# Side-chain swaps in an antibody against a DUF6922 protein

The target is a small DUF6922 domain-containing protein from Bacteroidota, and the sequence used here may be just one domain of it. The site of interest spans helices and loops, mixing aromatic and aliphatic side chains with polar and charged ones.

Target sequence: MNLDITLFWDVDFNAVDFEKNAQFIMNRVLSRGSLNDWRELKAYYGLERIKEEVLIMRYLDQKTLNFCSIYFNISKTDFRCYNIPQSTRELWNY

The binder is an antibody Fv, made of the variable domains of a heavy chain (HC) and a light chain (LC).

Starting sequences: VH: QVQLQQSGPRLVRPSQTLSLTCAISGDSVDATGADWSWIRQSPSRGLEWLGRTFYVAKFQNDYAVSVKSRITVNPDTSRNQFTLQLNSVTPEDTALYYCARRDINYPPFAIWGQGTLVTVSS VL: QSALTQPASVSGSPGQSITISCTGTSSDVELLKYLSWYQQHPDKAPKVLLYEVSKRPSGVSSRFSGSKSGNTASLTISGLQAEDQADYHCSSPLNNKQWVFGGGTKLTVL

Co-folded model of the target and the binder:
Amino acid sequence: MNLDITLFWDVDFNAVDFEKNAQFIMNRVLSRGSLNDWRELKAYYGLERIKEEVLIMRYLDQKTLNFCSIYFNISKTDFRCYNIPQSTRELWNY
Amino acid sequence: QVQLQQSGPRLVRPSQTLSLTCAISGDSVDATGADWSWIRQSPSRGLEWLGRTFYVAKFQNDYAVSVKSRITVNPDTSRNQFTLQLNSVTPEDTALYYCARRDINYPPFAIWGQGTLVTVSS
Amino acid sequence: QSALTQPASVSGSPGQSITISCTGTSSDVELLKYLSWYQQHPDKAPKVLLYEVSKRPSGVSSRFSGSKSGNTASLTISGLQAEDQADYHCSSPLNNKQWVFGGGTKLTVL
């Protein structure tokens, strides 16, 4: 899987386990990746695996959640990240 | 709600080891995509990132070049905490020490401990 | 020897706009897209104002804005208020999995 390595500037990408760390990779590509990175992700994991993993992620930014909801035709209310209170809101005023 | 609570001694003698602990609530020290950092602040150097521990497939560490030979950051999953160990301290290591959390999907250090002022003197 | 250079101090009067710069080295330009700004009041931990150059966390006033040109990021505070008097720090990742903070800028509200 040939991803833009600058997406993973903060870790040793060679140590990443593509199966154990699938959510980490998917989140980074979906939130910050290029169209080519998305094609690589789909080719490696398949759309069904990606759909399963995005539903259980603790965090997706709003644009990425909207994209996944539309793309996979899944209500936002079925996503774990939608049903968890926003941690950033807690930090600032709540 | 993620919170960080620091503990450790406030006075350390030169040549000894500075040890501080950061206890985590509301998250796990082995949460994928979080890093657990130590940052210190002094009037002469400002804010200074020292190092981190994080879990991606396994626990990994990165350390600032300036302290790399003297520093260890250790995770402890059973107590849900991480520690700073800085060996062979000098008065130059006197600083206000913070632990902090960064999320890979929210890149800044958004959650900070309360700070511990550590004085290194005889 | 910081890889991020900030002015030591800036000042302004209430209601004015001020800008604080943060200049990196040329080798770090690609990673400056992850630059963050922190506000720090006395005896308090730093607080995130901006991340990824210009993005504002929920609850941070729209008076705080950010931009980048080349290797220089800028924090702009409009409608300056007394409570904006604080230290301001920029921070960025570097290559080789290091993080760096600028030297900090003391903002005085006159």

Residues are numbered sequentially along each chain, not by an antibody numbering scheme. All structures and binding outcomes here come from computational prediction, and none has been measured.

Each candidate is made from the best design so far, called the parent, and compared with it. The starting design has no reliably predicted position on the target, so its contacts are unknown.

## Candidate 1: HC R52K

This swap replaces HC Arg52 in CDR-H2, whose target partners are unknown, with lysine. The modelled interface deteriorates, and the starting design remains the parent. No dependable pose emerges. Lysine keeps the positive charge, so arginine's shape or richer hydrogen bonding may be what matters.

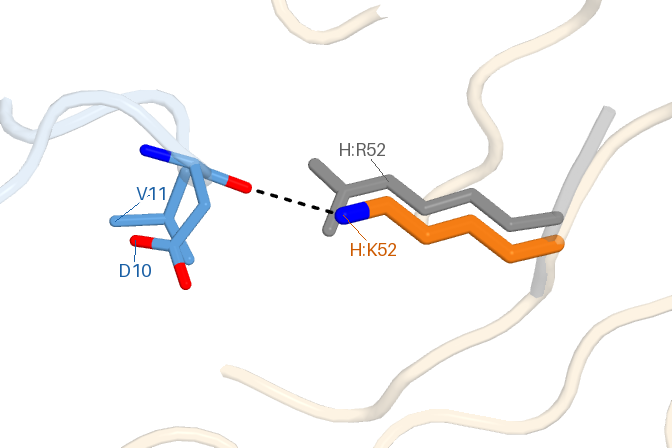
HC R52K, with the old side chain in gray, the new one in orange, and target Asp10 and Val11 in blue. These views use one predicted model apiece and draw its polar contacts as dashes; the text goes by what most predictions agree on, which may be fewer bonds.

## Candidate 2: LC P57E

LC Pro57 in CDR-L2, with no assignable contacts, becomes a flexible, acidic glutamate. The modelled interface is essentially unchanged, and the parent stays. Placement is still uncertain, and nothing suggests that a negative charge helps here.

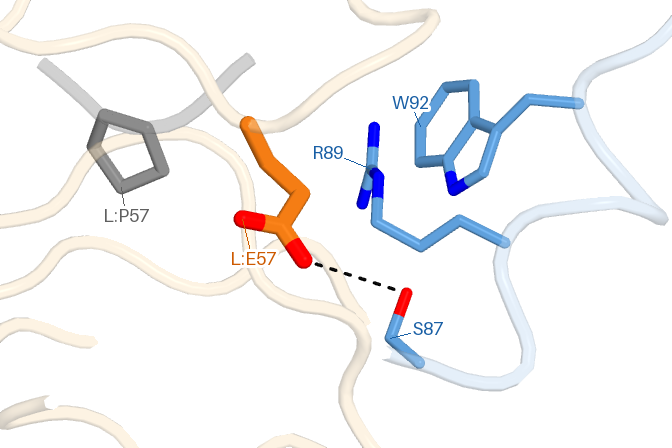
LC P57E with target Ser87, Arg89 and Trp92.

## Candidate 3: HC A57W

Tryptophan replaces the small HC Ala57 in CDR-H2, whose neighbours on the target are unresolved. The modelled interface deteriorates, so the swap is dropped. The large indole ring may be hard to accommodate, although there is no trustworthy pose to show a clash.

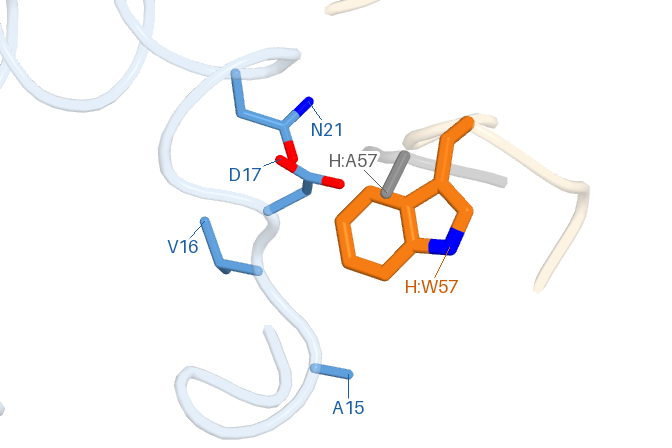
HC A57W with target Ala15, Val16, Asp17 and Asn21.

## Candidate 4: HC V56Y, HC R102K and HC Y106T

HC Val56 in CDR-H2 grows to tyrosine, while in CDR-H3, HC Arg102 becomes lysine and HC Tyr106 becomes threonine. None has established contacts in the parent. With these swaps the modelled interface deteriorates, and all are discarded. One loop gains an aromatic ring as another loses one, but the pose remains unsettled and no single swap can be blamed.

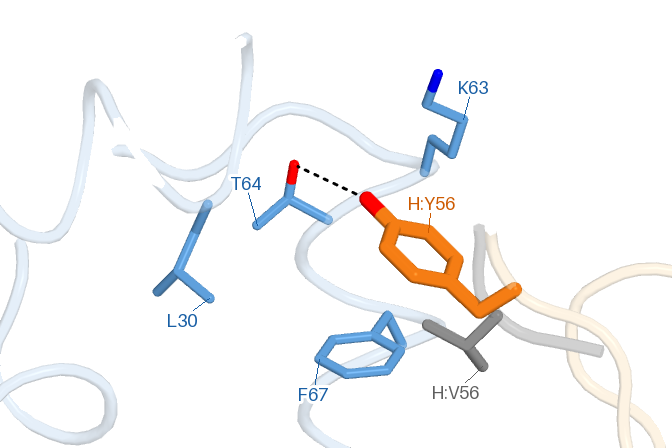
HC V56Y, with the old binder laid onto the new pose, alongside target Leu30, Lys63, Thr64 and Phe67.

## Candidate 5: HC T32H, HC R52N and LC P57W

Here HC Thr32 in CDR-H1 becomes histidine, HC Arg52 becomes asparagine and LC Pro57 becomes tryptophan. What the original residues touch is unknown. The modelled interface deteriorates, leaving the parent in place. The candidate cannot be positioned reliably. Losing HC Arg52 could contribute, as in candidate 1, but so could either added ring.

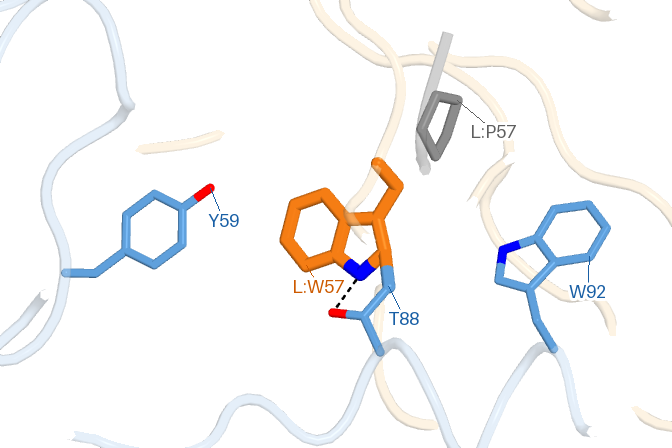
LC P57W with target Tyr59, Thr88 and Trp92.

## Candidate 6: LC E52R

This swap reverses the charge of LC Glu52 in CDR-L2, which has no defined partner in the parent. The modelled interface deteriorates, and glutamate is retained. Repulsion from a basic part of the target would account for this, but the pose is too uncertain to confirm it.

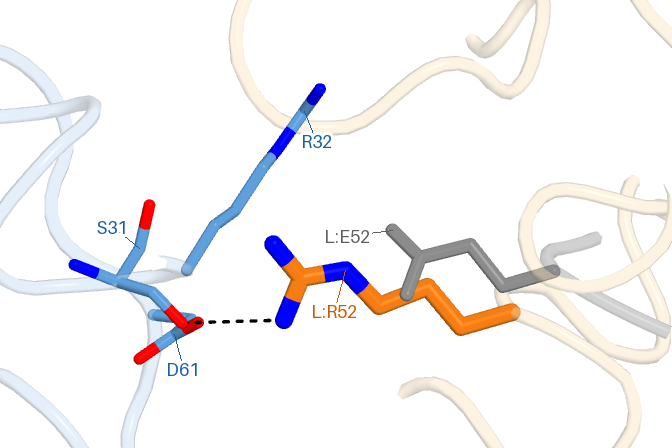
LC E52R with target Ser31, Arg32 and Asp61.

## Candidate 7: LC Y34S

LC Tyr34 in CDR-L1, its contacts undetermined, shrinks to serine. The parent is kept because the modelled interface deteriorates. No contacts can be assigned to serine either. It offers a hydroxyl without the ring, so lost packing surface is a plausible cause.

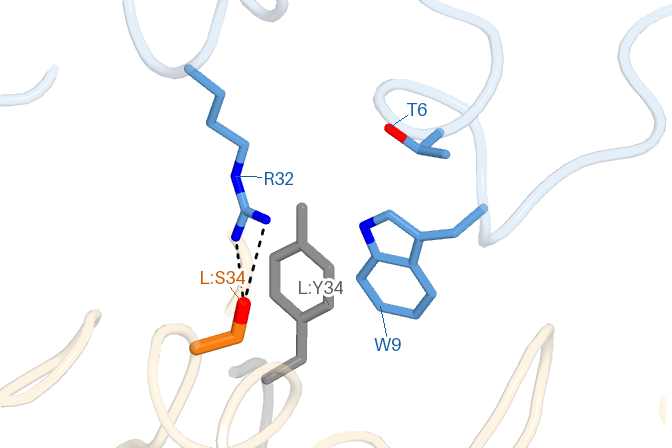
LC Y34S with target Thr6, Trp9 and Arg32.

## Candidate 8: LC Y34R

The same LC Tyr34 now becomes arginine, which is long and positively charged. Again the modelled interface deteriorates, and the swap is set aside with no clear pose. Together with the serine result, this suggests that the position may prefer a substantial, uncharged side chain.

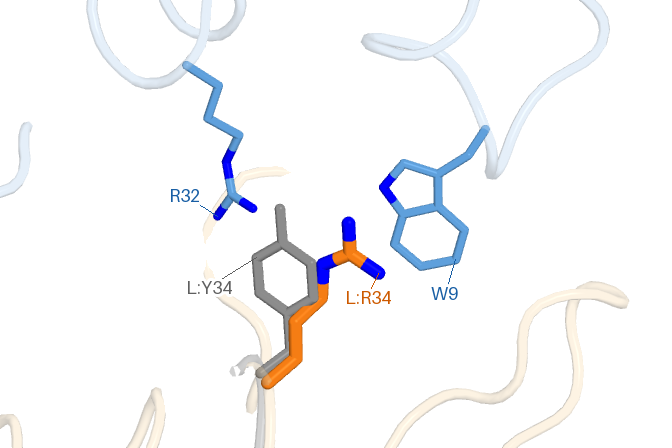
LC Y34R, with the old binder laid onto the new pose, alongside target Trp9 and Arg32.

## Candidate 9: HC Q60F

Phenylalanine replaces HC Gln60, a polar CDR-H2 residue with no known partners. This makes the modelled interface deteriorate, and glutamine stays. A rigid aromatic ring may fit poorly here, though the complex is too ill-defined to tell.

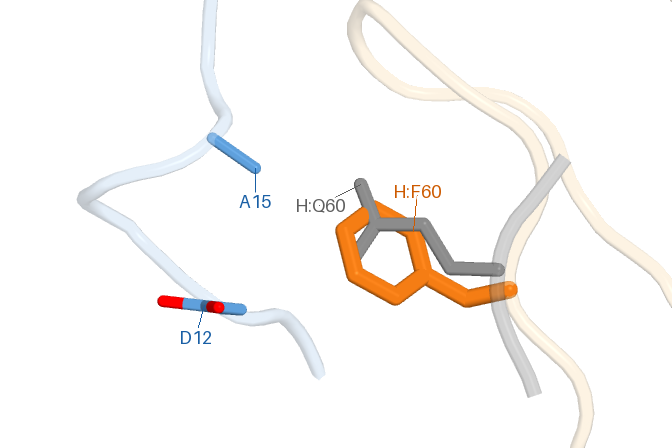
HC Q60F with target Asp12 and Ala15.

## Candidate 10: HC A57S, HC Q60R and HC N105Q

In CDR-H2, HC Ala57 gains a hydroxyl as serine and HC Gln60 gains a charge as arginine. In CDR-H3, HC Asn105 lengthens to glutamine. Their contacts in the parent are unresolved. The modelled interface deteriorates, and the combination is not carried forward. The pose is still doubtful, and the effects of the swaps cannot be separated.

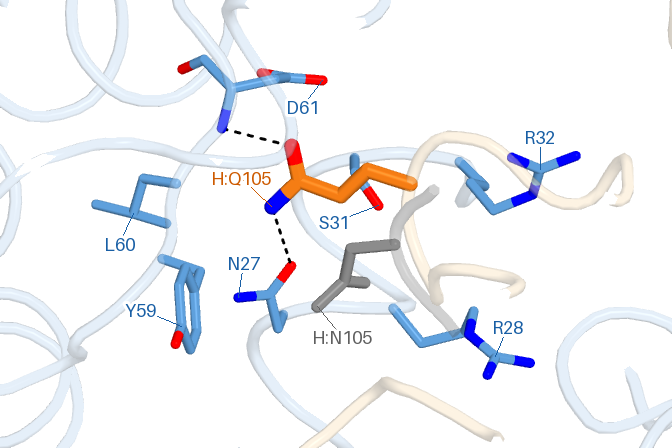
HC N105Q with target residues including Asn27, Arg28, Arg32 and Tyr59.

## Candidate 11: LC P57F

LC Pro57, still without an identified partner, becomes phenylalanine. The modelled interface holds about level, so the parent is unchanged. No firm pose appears. Since neither an acid nor an aromatic ring makes much difference, this position seems to contribute little in this background.

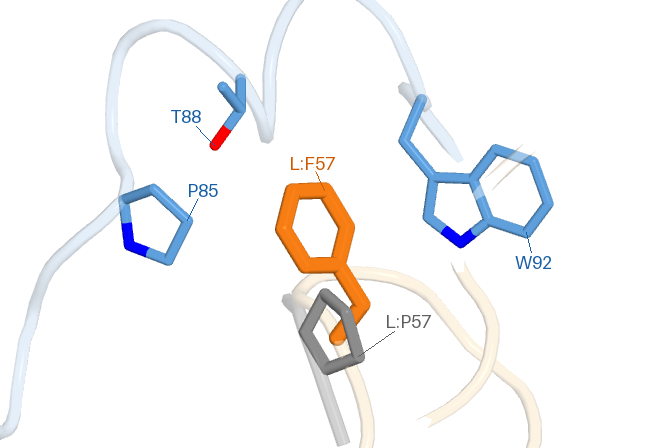
LC P57F, with the old binder laid onto the new pose, alongside target Pro85, Thr88 and Trp92.

## Candidate 12: HC N105D

HC Asn105, whose contacts cannot be read from the parent, becomes the similarly shaped aspartate. The modelled interface deteriorates, and asparagine remains. The swap removes a hydrogen-bond donor and adds a negative charge. Either could be costly, and there is no credible pose to distinguish them.

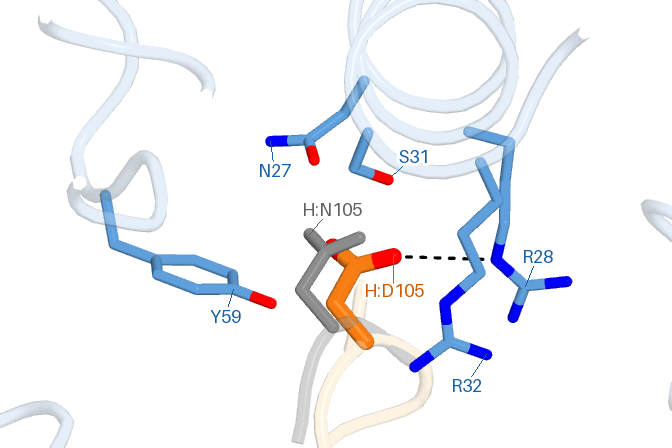
HC N105D with target Asn27, Arg28, Ser31, Arg32 and Tyr59.

## Candidate 13: HC P107D

Aspartate takes the place of HC Pro107 in CDR-H3, another residue with unknown contacts. Here the modelled interface deteriorates, so proline is kept. Its ring restricts the backbone and may help shape the loop, but the uncertain placement leaves this a conjecture.

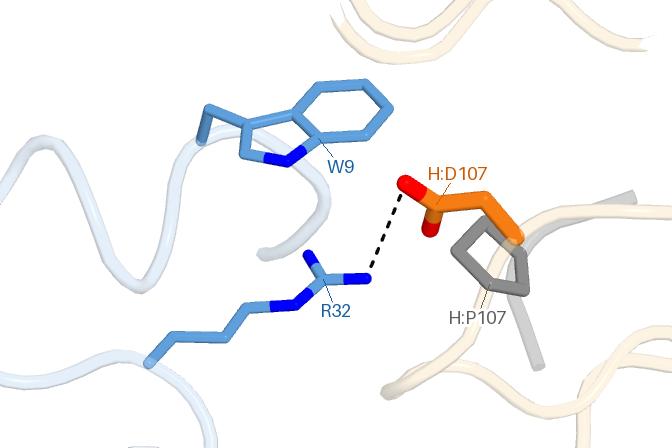
HC P107D with target Trp9 and Arg32.

## Candidate 14: HC V56L

HC Val56 in CDR-H2, with no established contacts, becomes leucine, which is one carbon larger. The modelled interface improves, and this candidate becomes the parent.

The binder now has a credible pose, in which HC Leu56 rests against target Val11, Asn21 and Phe24. Leucine reaches farther than valine and probably fits this largely hydrophobic patch more snugly. Tyrosine here belongs to a less favorable design, candidate 4, but the accompanying swaps prevent any firm conclusion about a size limit.

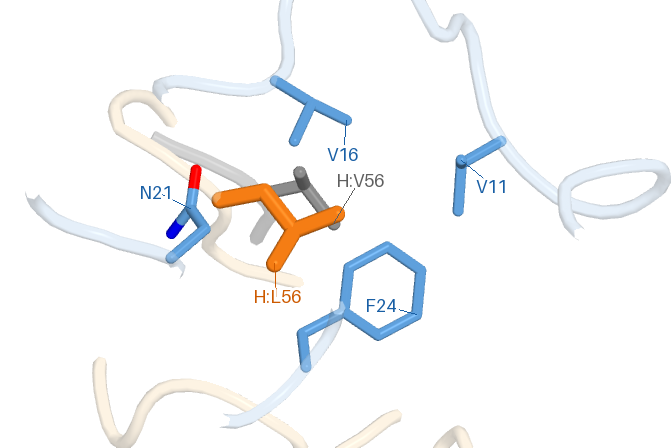
HC V56L with target Val11, Val16, Asn21 and Phe24.

## Candidate 15: HC A57S, HC Q60L and LC Y34M

HC Ala57 becomes serine, HC Gln60 becomes leucine and LC Tyr34 becomes methionine. In the parent, HC Ala57 only grazes target Ala15, Asp17 and Asn21, and HC Gln60 makes slight contact with target Asp12 and Ala15. LC Tyr34 lies against target Trp9 and Arg32. With the swaps combined, the modelled interface improves, and all three join HC V56L in the new parent.

HC Ser57 hydrogen-bonds to the backbone of target Ala15 through both its own backbone and its hydroxyl. HC Leu60 packs against the same alanine, and HC Leu56 gains a backbone hydrogen bond to target Asn21. LC Met34 keeps the contact with target Arg32 but loses the one with target Trp9. LC Pro93 and LC Trp99 also lose their packing against that tryptophan, and the salt bridge between HC Arg102 and target Asp10 disappears.

A closer fit along CDR-H2 plausibly outweighs these losses, but no swap can take the credit alone. HC A57S also occurs in the unfavorable candidate 10, with different companions and a different parent, so serine does not guarantee a gain.

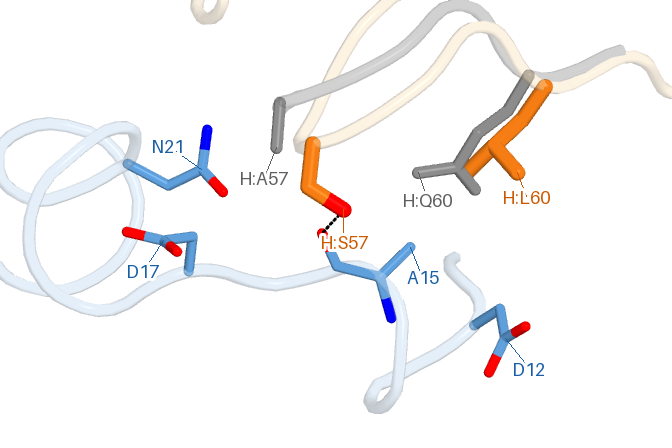
HC A57S and HC Q60L with target Asp12, Ala15, Asp17 and Asn21.

## Candidate 16: HC Y106H

HC Tyr106 in CDR-H3, which packs against target Tyr59 and Gln86, becomes the smaller, more polar histidine. The modelled interface deteriorates, and candidate 15 remains the parent.

HC His106 touches and hydrogen-bonds to target Tyr59, but the contact with target Gln86 is gone and the binder shifts. HC Arg102 regains its salt bridge with target Asp10, LC Met34 meets target Trp9, and LC Lys47 meets target Glu90. Meanwhile, the backbone of HC Gly26 loses its hydrogen bond to target Arg58, and the backbone pairing of HC Ser57 with target Ala15 breaks.

The larger tyrosine ring may help hold an orientation that suits the other HC loops. A new local hydrogen bond has to be weighed against changes across the whole interface.

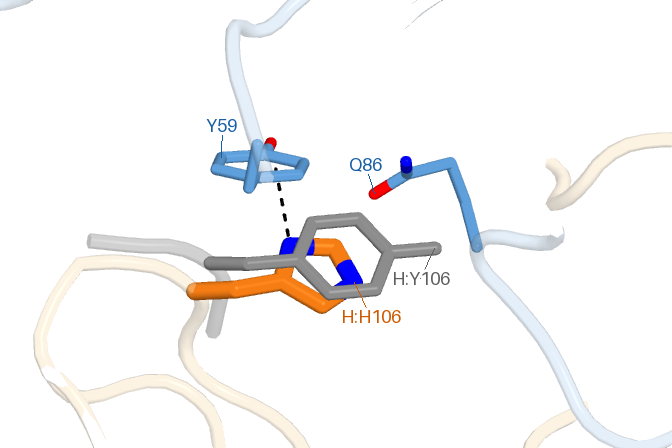
HC Y106H with target Tyr59 and Gln86.

## Candidate 17: HC G33D

HC Gly33 in CDR-H1, which makes no consistent contact with the target, becomes aspartate. The modelled interface improves greatly, and the swap is kept.

HC Asp33 forms a salt bridge with target Arg58. Elsewhere, HC Ile111 gains packing against target Leu91, while the backbone hydrogen bond from HC Gly26 to target Arg58 is lost. The likely reason for the gain is charge complementarity, since a position with no side chain now offers a carboxylate to the arginine. Replacing glycine may also make the loop less flexible.

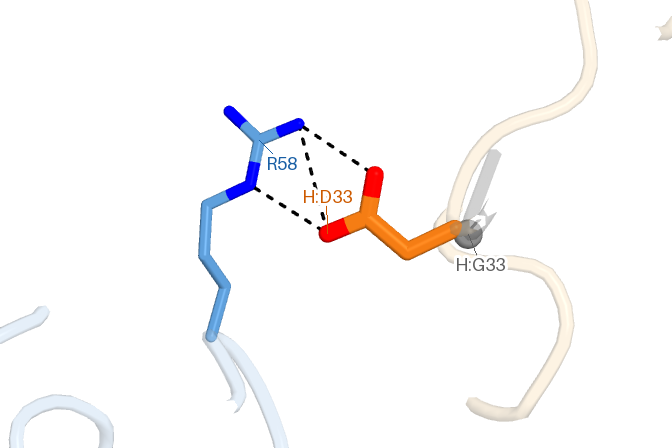
HC G33D with target Arg58.

## The resulting design

Candidate 17 is the best overall, with a confidently predicted interface that ranks far above that of the starting design. It carries HC G33D, HC V56L, HC A57S, HC Q60L and LC Y34M.

Final sequences: VH: QVQLQQSGPRLVRPSQTLSLTCAISGDSVDATDADWSWIRQSPSRGLEWLGRTFYLSKFLNDYAVSVKSRITVNPDTSRNQFTLQLNSVTPEDTALYYCARRDINYPPFAIWGQGTLVTVSS VL: QSALTQPASVSGSPGQSITISCTGTSSDVELLKMLSWYQQHPDKAPKVLLYEVSKRPSGVSSRFSGSKSGNTASLTISGLQAEDQADYHCSSPLNNKQWVFGGGTKLTVL

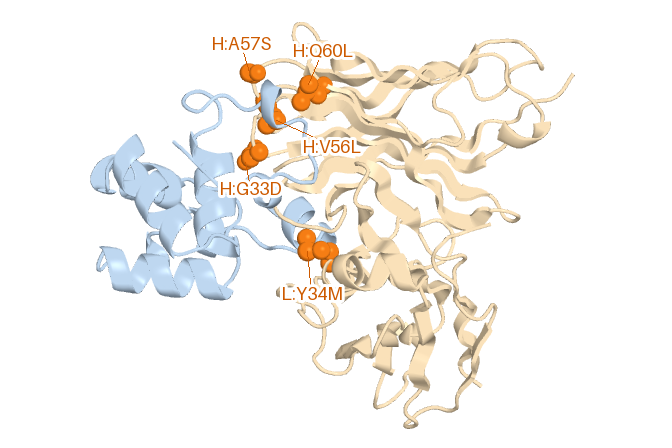
The whole final complex, with the target in pale blue, the binder in pale orange and the side chains that differ from the start as orange spheres.

## What this target wants from a binder

The predictions favor acidic partners for target Arg58 and Arg32. HC Asp27 and HC Asp33 form salt bridges with the former, and LC Glu52 with the latter, which fits the poor result of LC E52R. Like charges remain close together where HC Arg101 approaches target Arg58 and framework LC Lys47 approaches target Arg89, but no candidate tests relieving them.

Along CDR-H2, the favored pattern is hydrophobic packing supported by hydrogen bonds to the target's backbone. HC Leu56 covers target Val11, Asn21 and Phe24, with HC Phe54 also against that valine. The small, polar HC Ser57 and aliphatic HC Leu60 engage target Ala15, although their benefit is seen only in combination with each other and LC Met34. HC Arg52 hydrogen-bonds to the backbone of target Asp10.

In CDR-H3, the predictions favor keeping the neutral amide of HC Asn105, which touches target Asn27 and hydrogen-bonds to target Arg28, and the ring of HC Tyr106 against target Tyr59. HC Ile104 and HC Ile111 add nonpolar contact with target Phe24 and Leu91, respectively. In the final model, the sizeable, uncharged LC Met34 lies against target Arg32 and Trp9, LC Pro93 again touches that tryptophan, and LC Lys97 lies along target Asp10 to Asp12.

The predictions argue against histidine at HC 106. They also disfavor large aromatics at HC 57 and 60, lysine at HC 52, aspartate at HC 105 and 107, arginine at LC 52, and serine or arginine at LC 34. These latter results come from designs without a reliable pose, so their structural explanations remain tentative.